# Questions and Answers on a Nanobody for a DivIVA Domain

## What is the target?

The target is a DivIVA domain-containing protein from unclassified *Cellulomonas*; the chain shown may be one domain of it. DivIVA-family proteins are best known for helping to organize growth and division in Gram-positive bacteria.

Target sequence: MSRPAAQPISAAELRSTAVPRTRWREGYQTDQVDAAVERCVRAIDARAHGQRPELTADDVLALRFASTKFREGYDQDAVDDLLDRVVAALR

## What is the binder, and where does it sit?

The binder is a nanobody, a single antibody domain that reaches its target mostly through three loops, CDR1 to CDR3. Residues are numbered sequentially along each chain.

Starting binder: QVQLVESGGGLVQPGRSLRLSCAASGYSVSDYRMAWYRQAPGKQRELVASIYSNGATYYADSVKGRFTISRDNGKNTVYLQMNSLKPEDTAVYYCNVRSRNYWGQGTQVTVSS

Structure prediction before any mutation:
């Protein structure tokens, strides 16, 4: 069964999304993802209110996060899925 | 260290098929999500298909039923089988591993009479 990735996400849903964590394989550094998600929430809100978003879809595609090793981080597949939904919301 | 090389693009008539390959080195294609994107002239890059570490797949609505993403762990390669090609599928196709922030160079697919 295909995952429902790439469907647009609302700012409210993004704000309330809990990103799974991992320590048994490389994750993304949580502070960096948290900061990016906050920017994404603001960008989606801005677009929804007819304002210029801080981030475009292309900006989100270009986001980079440092990997975590030997410590807890966010699950990389989960973050990637979430950001694809943000990209869809900003197109 | 990580490299992704796309191949298999070309010029084909509508209704024909192509198979794109994304050969990876310095990285195991089974470890993390891999995706195909495409970018048509004057358009933003769009997600086409994804394959996840657990084997789950995703397809954009415009290609669902016509395209199949798969991987061969032994060859460390991800494929995009593109059937029933249409002129609107014309684009440069990129494979991507966001977890390593790597994009391939792209391979051109042109569907034209």

The target offers a helical face rich in acids (Asp77, Asp80, Asp81, Asp84) beside greasy residues (Val60, Leu61, Leu83). Around it lie loops: the N-terminal stretch from Met1 to Gln7, and a segment holding Arg25, Glu26 and Tyr28. In the starting model, the binder's Arg33 (CDR1) and Arg98 (CDR3) form salt bridges with the acids. Its Tyr32 lies over the target's Arg25 and Gln76, Tyr52 and Tyr58 (CDR2) cover part of the N-terminal stretch, and Arg100 (CDR3) pairs with Glu26.

## How are the effects known?

Structures and outcomes alike are computed, by comparing modelled complexes, and not measured. Each round changes the reference, the best design so far; a round's mutations are kept only if the result is predicted to bind better.

## 1. True or false: relative to the reference, Tyr32→Phe/Tyr52→Arg is predicted to favor binding to the target?

True, and both mutations enter the reference. In CDR1, Tyr32 rests on the target's Arg25 and Gln76 and hydrogen-bonds to the backbone of Glu26; Phe32 keeps only faint contact there. In CDR2, Tyr52 touches Arg3, Asp77 and Asp81, with a hydrogen bond to Asp81. Arg52 stays against Asp77 and forms a salt bridge with Asp81. A positive charge among acids probably accounts for the gain, though the two mutations are not separated.

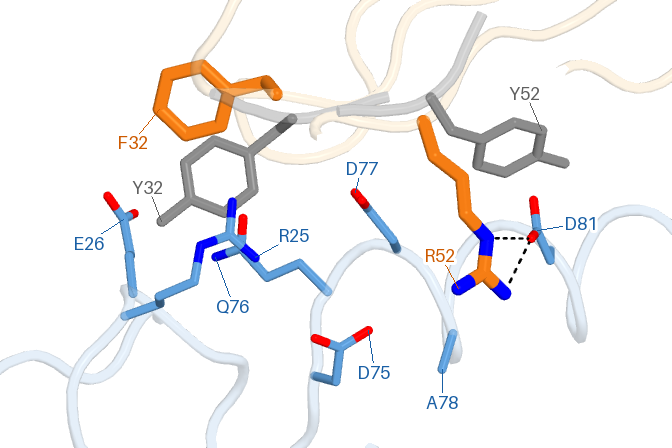
Close-up of Tyr32→Phe and Tyr52→Arg near the target's Arg25, Glu26, Asp77 and Asp81, with old side chains gray, new ones orange and target residues blue. Here and below, any dashes link polar atoms that lie close in one sampled model; only those that persist from model to model count as bonds in the text.

## 2. Is the Arg98→Ile/Ser99→Tyr variant predicted to be the better binder here?

No, it is predicted to be far worse, so the reference stands. Both residues are in CDR3. Arg98 hydrogen-bonds to the backbone of the target's Val60 and forms salt bridges with Asp80 and Asp84, while Ser99 sits against Tyr28. In the variant the whole pose differs: Ile98 rests on Leu61, and Tyr99 spreads over Leu61, Phe65, Asp80 and Leu83. The new greasy contact probably does not repay the lost charge pairing.

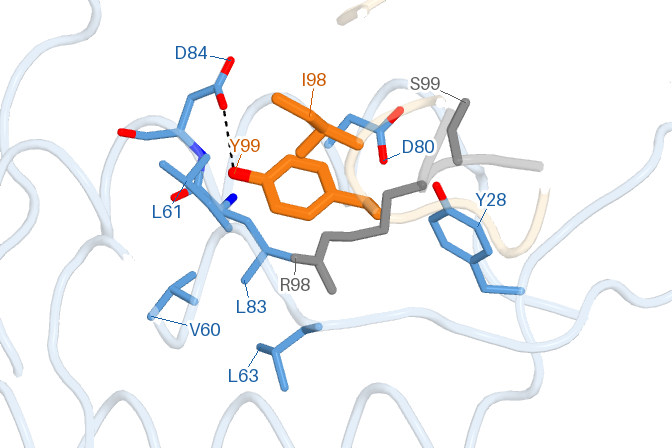
Close-up of Arg98→Ile and Ser99→Tyr, the reference binder laid onto the new pose, with the target's Tyr28, Val60, Leu61, Asp80 and Asp84.

## 3. Does Ser53→Thr/Tyr58→Gln weaken predicted binding?

No, it is predicted to strengthen it, and both mutations are carried forward. These are CDR2 positions. Thr53 keeps every hydrogen bond of Ser53, to the target's Arg25 and Asp77. Tyr58 lies on Arg3, Pro4 and Asp81, whereas the smaller Gln58 rests on Ala6. Elsewhere the binder's Asp61 gains a hydrogen bond to Gln7, while Arg33 and Ser99 each lose a backbone hydrogen bond. This tally does not clearly explain the improvement.

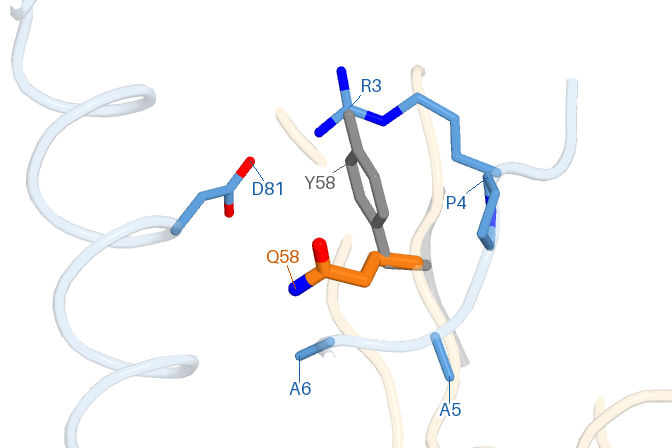
Close-up of Tyr58→Gln beside the target's Arg3, Pro4, Ala5, Ala6 and Asp81.

## 4. Briefly: Arg52→Lys/Ala56→Thr and predicted binding?

Impairs it, by a large margin; the reference is unchanged. Arg52 in CDR2 touches the target's Asp77 and bridges to Asp81, despite having the like-charged Arg3 nearby. Lys52 bridges to both Asp81 and Asp84, but the pose shifts: the binder's Arg33 loses its salt bridge with Asp81, and Tyr37 its hydrogen bond to Asp84. Position 56 only grazes the target before and after. Lysine's new bridge may simply come at the expense of its neighbors' bonds.

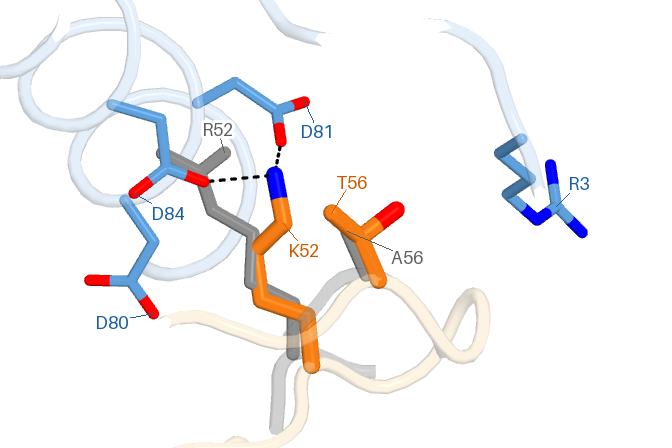
Close-up of Arg52→Lys and Ala56→Thr, the reference binder laid onto the new pose, with the target's Arg3, Asp80, Asp81 and Asp84.

## 5. If Ser99→Tyr/Arg100→Lys were the only difference from the reference, would predicted binding remain the same?

No, it would decrease sharply, and the reference is retained. In CDR3, Ser99 sits against the target's Tyr28 and Arg100 forms a salt bridge with Glu26. The model finds no dependable placement for the variant, so its new contacts cannot be read. Lysine keeps the positive charge, so the bulk of tyrosine at 99 is the likelier problem, but this pair alone cannot prove it.

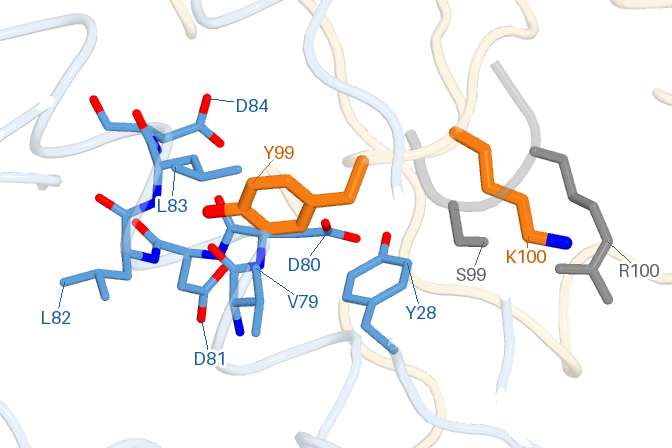
Close-up of Ser99→Tyr and Arg100→Lys, the variant laid onto the reference pose, with the target's Tyr28, Asp80, Leu83 and Asp84.

## 6. True or false: relative to the reference, Tyr59→Thr/Arg98→Phe is predicted to favor binding to the target?

False; it is predicted to disfavor binding strongly, and neither mutation is kept. Tyr59, at the end of CDR2, lightly brushes the target's N-terminal stretch from Ser2 to Ala6. Arg98 hydrogen-bonds to the backbone of Val60 and lies against Leu61, Asp80 and Leu83. With both replaced, the modelled complex has no reliable arrangement. Phenylalanine could still suit the greasy neighbors but has no polar group for Val60, a plausible part of the loss.

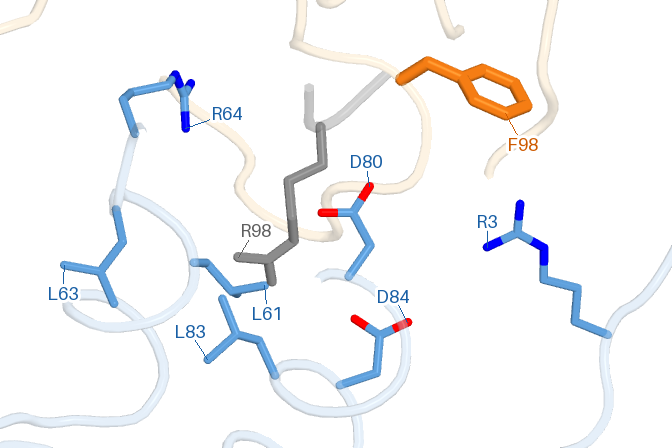
Close-up of Arg98→Phe near the target's Leu61, Arg64, Asp80, Leu83 and Asp84.

## 7. Is the Arg52→Tyr/Gln58→Tyr variant predicted to be the better binder here?

No, it is predicted to be far worse, and the reference holds. The pair restores the starting design's tyrosines at two CDR2 positions. Arg52 has its salt bridge with the target's Asp81, and Gln58 rests on Ala6; the variant's own contacts are too uncertain to describe. Tyrosine carries no positive charge to answer Asp81, which probably matters, though Gln58→Tyr may contribute too.

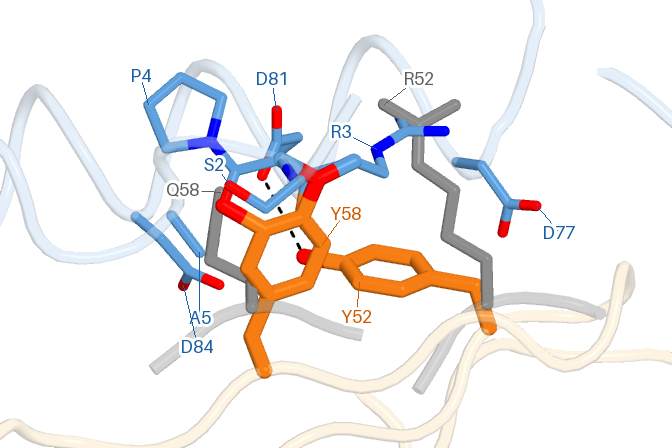
Close-up of Arg52→Tyr and Gln58→Tyr near the target's Arg3, Pro4, Ala5, Asp77 and Asp81.

## 8. Does Arg33→Leu/Ser50→Thr weaken predicted binding?

Yes, it does, by a wide margin, so neither mutation is adopted. Arg33 in CDR1 lies against the target's Asp77 and Asp80 and bridges to Asp81 and Asp84. Ser50 in CDR2 just grazes Asp81. No trustworthy pose emerges for the variant. Leucine is uncharged and cannot form those salt bridges, the likeliest reason for the drop.

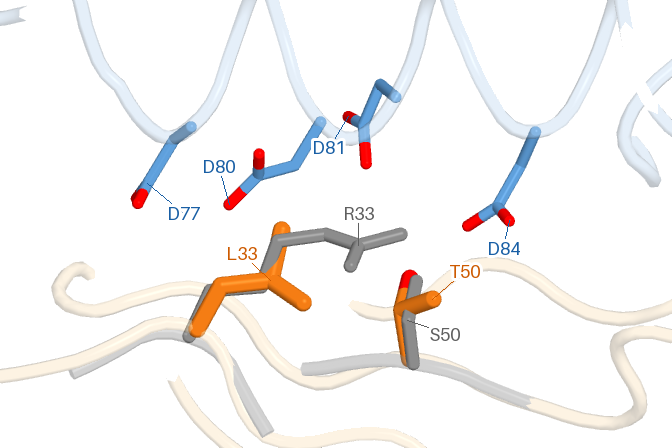
Close-up of Arg33→Leu and Ser50→Thr, the variant laid onto the reference pose, with the target's Asp77, Asp80, Asp81 and Asp84.

## 9. Briefly: Arg52→Lys/Gly55→Thr and predicted binding?

Impairs it, and severely; the reference stays. Arg52 again gives up its place against the target's Asp77 and its bridge to Asp81, while Gly55, also in CDR2, has no lasting contact to lose. The model cannot place the variant with confidence. Lysine has now fallen short here with two different partners, yet the contacts do not show why, and Gly55→Thr could share the blame.

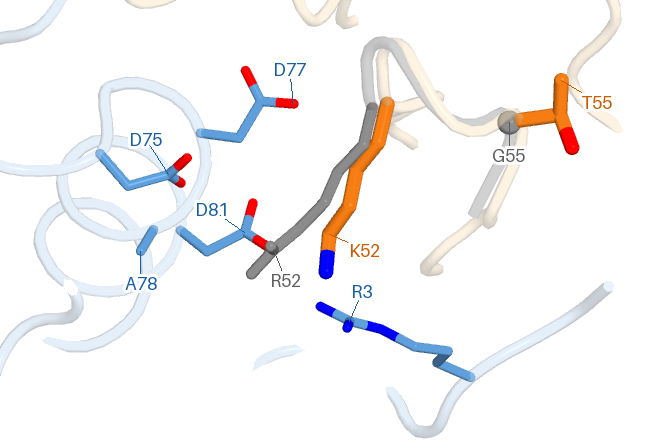
Close-up of Arg52→Lys and Gly55→Thr, the variant laid onto the reference pose, with the target's Arg3, Asp75, Asp77, Ala78 and Asp81.

## 10. If Ala56→Val/Thr57→Val were the only difference from the reference, would predicted binding remain the same?

Yes, it would remain about the same, and with no gain the reference is kept. In CDR2, Ala56 barely meets the target's Arg3, and Thr57 shares a backbone-to-backbone hydrogen bond with it. Both valines lose lasting contact. Meanwhile the binder's Gln58 leaves Ala6 and gains a hydrogen bond to Asp81, which may offset the loss.

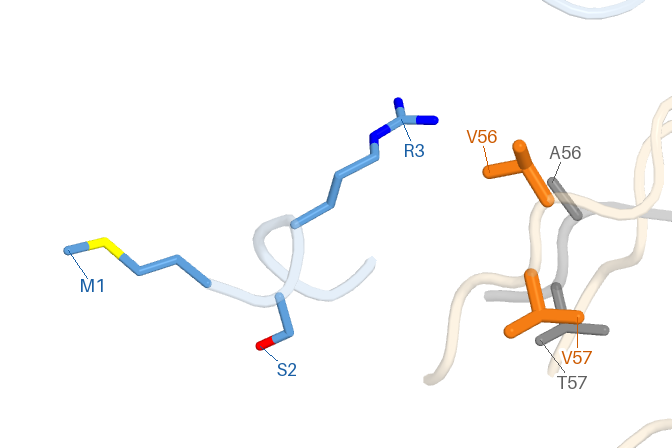
Close-up of Ala56→Val and Thr57→Val near the target's Met1, Ser2 and Arg3.

## 11. True or false: relative to the reference, Arg52→Phe/Thr53→Leu is predicted to favor binding to the target?

False; it is predicted to disfavor binding heavily, and the reference remains. These CDR2 neighbors both serve the target's acids: Arg52 bridges to Asp81, and Thr53 hydrogen-bonds to Asp77 as well as Arg25. The variant has no settled pose. Two greasy side chains cannot replace the salt bridge or the side-chain hydrogen bonds, which probably explains much of the fall.

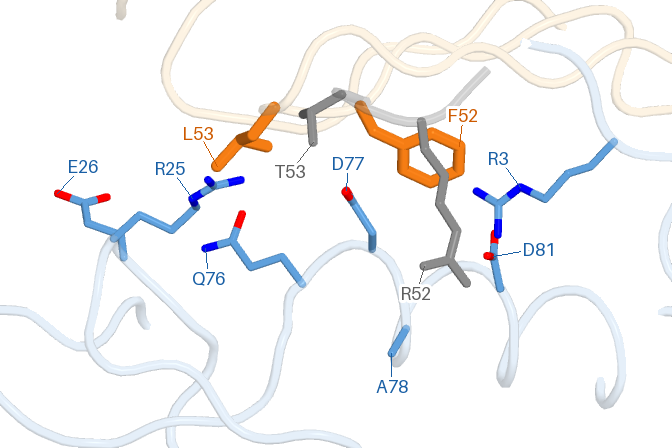
Close-up of Arg52→Phe and Thr53→Leu near the target's Arg3, Arg25, Asp77 and Asp81.

## 12. Is the Arg52→Glu/Arg98→Lys variant predicted to be the better binder here?

No, it is predicted to be far worse, and the reference is untouched. Arg52 pairs with the target's Asp81; Arg98 hydrogen-bonds to the backbone of Val60 and lies along Asp80 and Leu83. The variant's contacts cannot be trusted. Glu52 would put a negative charge beside acids, so repulsion is a likely cause. Lys98 keeps its charge, and its own effect stays hidden.

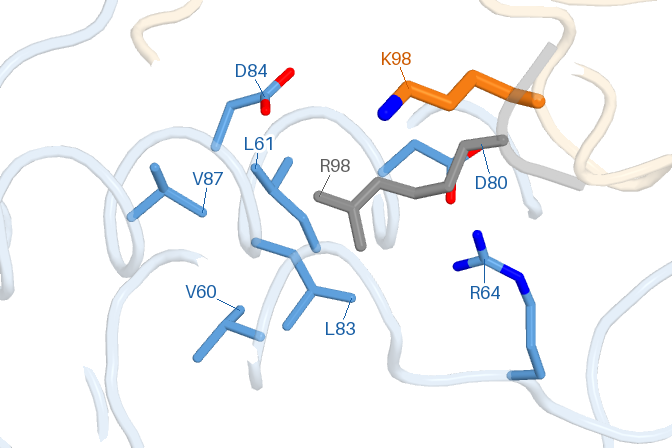
Close-up of Arg98→Lys, the variant laid onto the reference pose, with the target's Val60, Leu61, Asp80, Leu83 and Asp84.

## 13. Does Arg33→Leu/Ser50→Val weaken predicted binding?

Yes, it does, and greatly, so the reference carries on. The same leucine replaces Arg33, the CDR1 partner of the target's Asp81 and Asp84, this time with valine in place of Ser50, which hardly meets Asp81. Again the model offers no firm pose. Loss of the positive charge remains the likely explanation, although position 50 changes in both tests of Leu33.

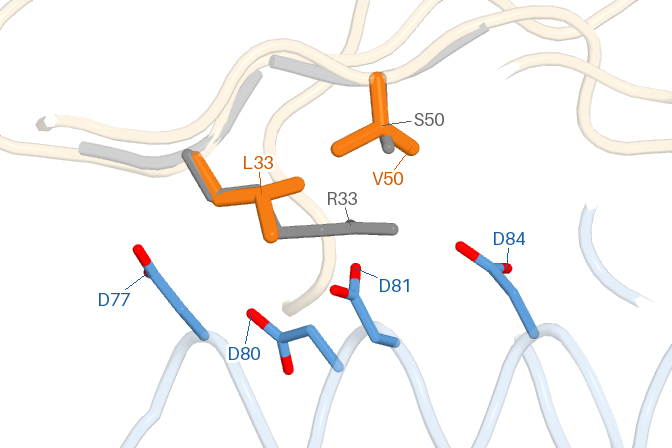
Close-up of Arg33→Leu and Ser50→Val, the variant laid onto the reference pose, with the target's Asp77, Asp80, Asp81 and Asp84.

## 14. Briefly: Gln58→Met/Arg98→Leu and predicted binding?

Impairs it, by a large amount; neither mutation is retained. Gln58 in CDR2 rests on the target's Ala6, and Arg98 in CDR3 hydrogen-bonds to the backbone of Val60. How the variant would sit is unclear. Leucine, like phenylalanine and isoleucine before it, lacks the polar, charged end of Arg98, a probable cause that the accompanying methionine leaves unproven.

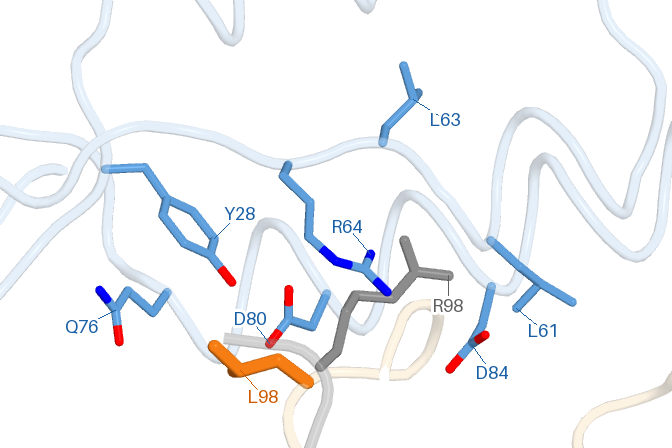
Close-up of Arg98→Leu, the variant laid onto the reference pose, with the target's Tyr28, Leu61, Arg64, Asp80 and Asp84.

## 15. If Thr53→Tyr/Ser99→Met were the only difference from the reference, would predicted binding remain the same?

No, it would decrease, plainly though less drastically than in most losing rounds, and the reference stays. Thr53 hydrogen-bonds to the target's Arg25 and Asp77; Tyr53 lies on Arg25 and keeps only the backbone hydrogen bond to Asp77. Met99 still covers Tyr28 and adds Asp80 and Leu83. The added surface probably does not make up for the lost side-chain hydrogen bonds.

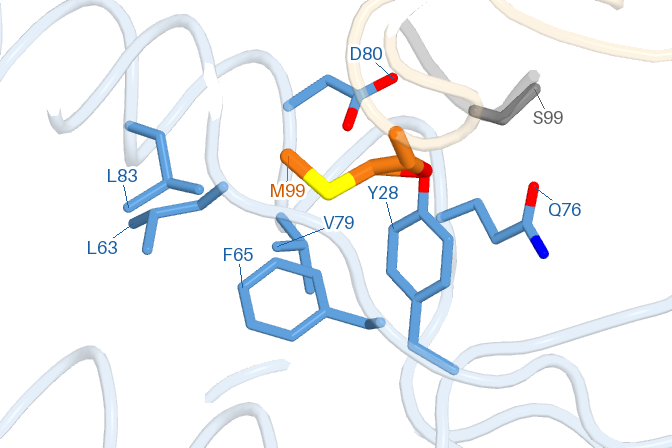
Close-up of Ser99→Met near the target's Tyr28, Gln76, Asp80 and Leu83.

## 16. True or false: relative to the reference, Arg52→Ile/Arg98→Phe is predicted to favor binding to the target?

False; it is predicted to disfavor binding strongly, and the reference is unaltered. One arginine bridges to the target's Asp81 from CDR2, and the other hydrogen-bonds to the backbone of Val60 from CDR3. Removing both leaves no credible pose. Two positive charges disappear from an acidic surface, which likely drives the loss, but the round cannot divide it between them.

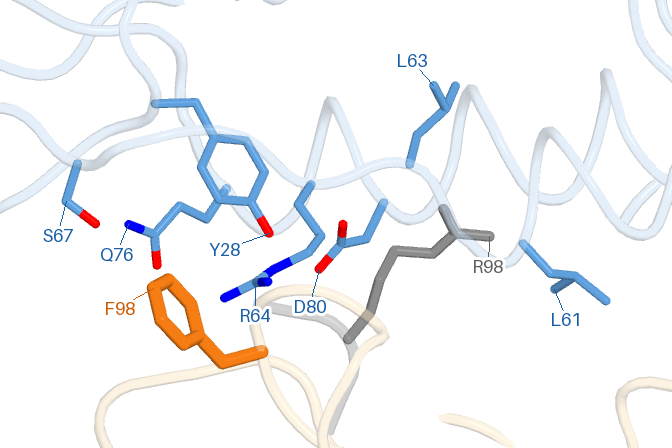
Close-up of Arg98→Phe near the target's Tyr28, Leu61, Arg64, Gln76 and Asp80.

## 17. Is the Phe32→Tyr/Arg100→Lys variant predicted to be the better binder here?

Yes, it is predicted to be better, and it becomes the new reference. Phe32 has no lasting contact, whereas Tyr32 rests on the target's Glu26 and hydrogen-bonds to it. Arg100 gives up its salt bridge with Glu26, and Lys100 makes no steady contact. Nearby, Ser99 gains hydrogen bonds to Tyr28 and Gln76. Tyrosine's polar hydroxyl may help offset the lost bridge, though the separate contributions are unknown.

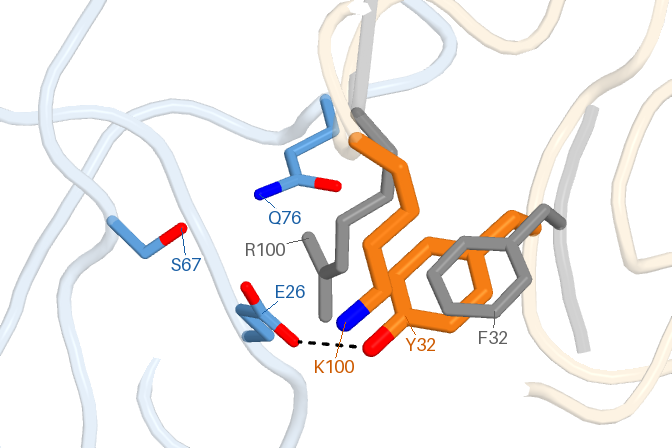
Close-up of Phe32→Tyr and Arg100→Lys near the target's Glu26, Ser67 and Gln76.

## 18. Does Arg33→Tyr/Asn54→Tyr weaken predicted binding?

Yes, it does, by a large margin, and the reference stands. Arg33 touches the target's Asp77 and Asp80 and bridges to Asp81 and Asp84; Asn54 in CDR2 barely reaches Asp77. The variant cannot be placed reliably. Tyrosine is polar but lacks arginine's positive charge, so the lost salt bridges are the probable reason, with Asn54→Tyr a possible contributor.

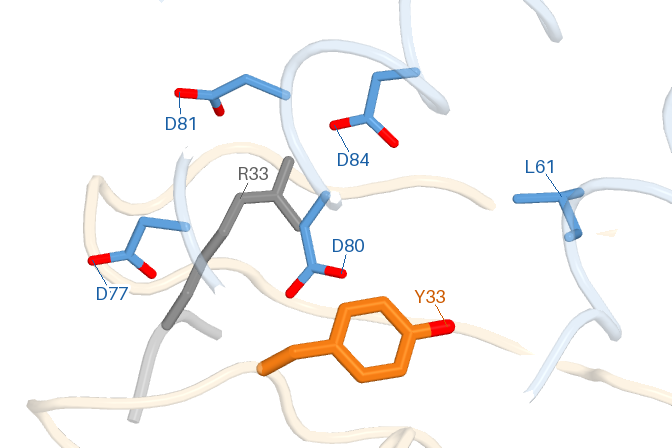
Close-up of Arg33→Tyr near the target's Leu61, Asp77, Asp80, Asp81 and Asp84.

## Which design comes out best?

The best design is the reference from round 17, predicted to bind far better than the starting binder. It differs from the start by Tyr52→Arg, Ser53→Thr, Tyr58→Gln and Arg100→Lys; position 32 is tyrosine again.

Final binder: QVQLVESGGGLVQPGRSLRLSCAASGYSVSDYRMAWYRQAPGKQRELVASIRTNGATQYADSVKGRFTISRDNGKNTVYLQMNSLKPEDTAVYYCNVRSKNYWGQGTQVTVSS

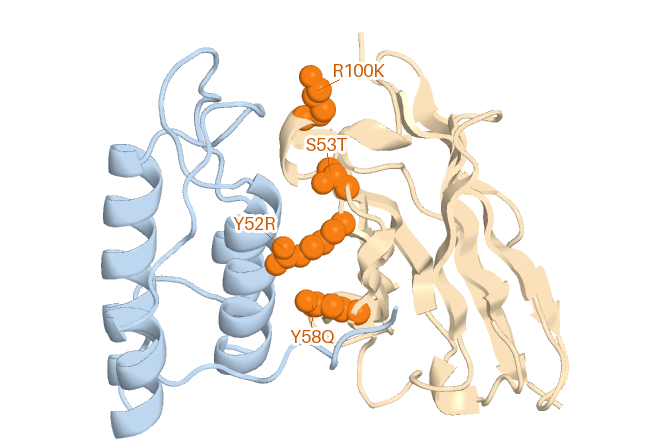
The whole final complex, target pale blue and binder pale orange, with the side chains that differ from the start as orange spheres.

## What does this target want from a binder?

Above all, the predictions favor positive charge facing the acidic helix. Arg33 reaches Asp77, Asp80, Asp81 and Asp84; Arg52 pairs with Asp81; Arg98 joins Asp80 and Asp84 while holding the backbone of Val60. Every replacement tried at these three positions, once arginine is in place, is predicted to be far worse. Even lysine fails at 52 and 98, so charge alone seems insufficient, but each test included a second mutation.

Around that core, the predictions favor small or polar side chains. Thr53 hydrogen-bonds to Arg25 and Asp77, and leucine and tyrosine there both appear in losing pairs. Ser99 fits between Tyr28 and Gln76, and larger residues there also lose. Gln58 can reach Asp81, while tyrosine or methionine in its place falls in losing pairs. Tyr32 suits Glu26 in the final design, yet phenylalanine was part of an earlier gain, so its value depends on context. Lys100 appears in both a losing and a winning pair, so it is tolerated at least beside Tyr32 and Ser99.

Positions 56 and 57 look forgiving, since paired valines there change little. The framework residues Tyr37, Arg45, Glu46 and Leu47 also touch the target but were never varied, so their importance is untested.

What the predictions advise against is trading the arginines for greasy, aromatic or acidic side chains, or crowding position 99. Whether any of these designs truly binds remains unknown.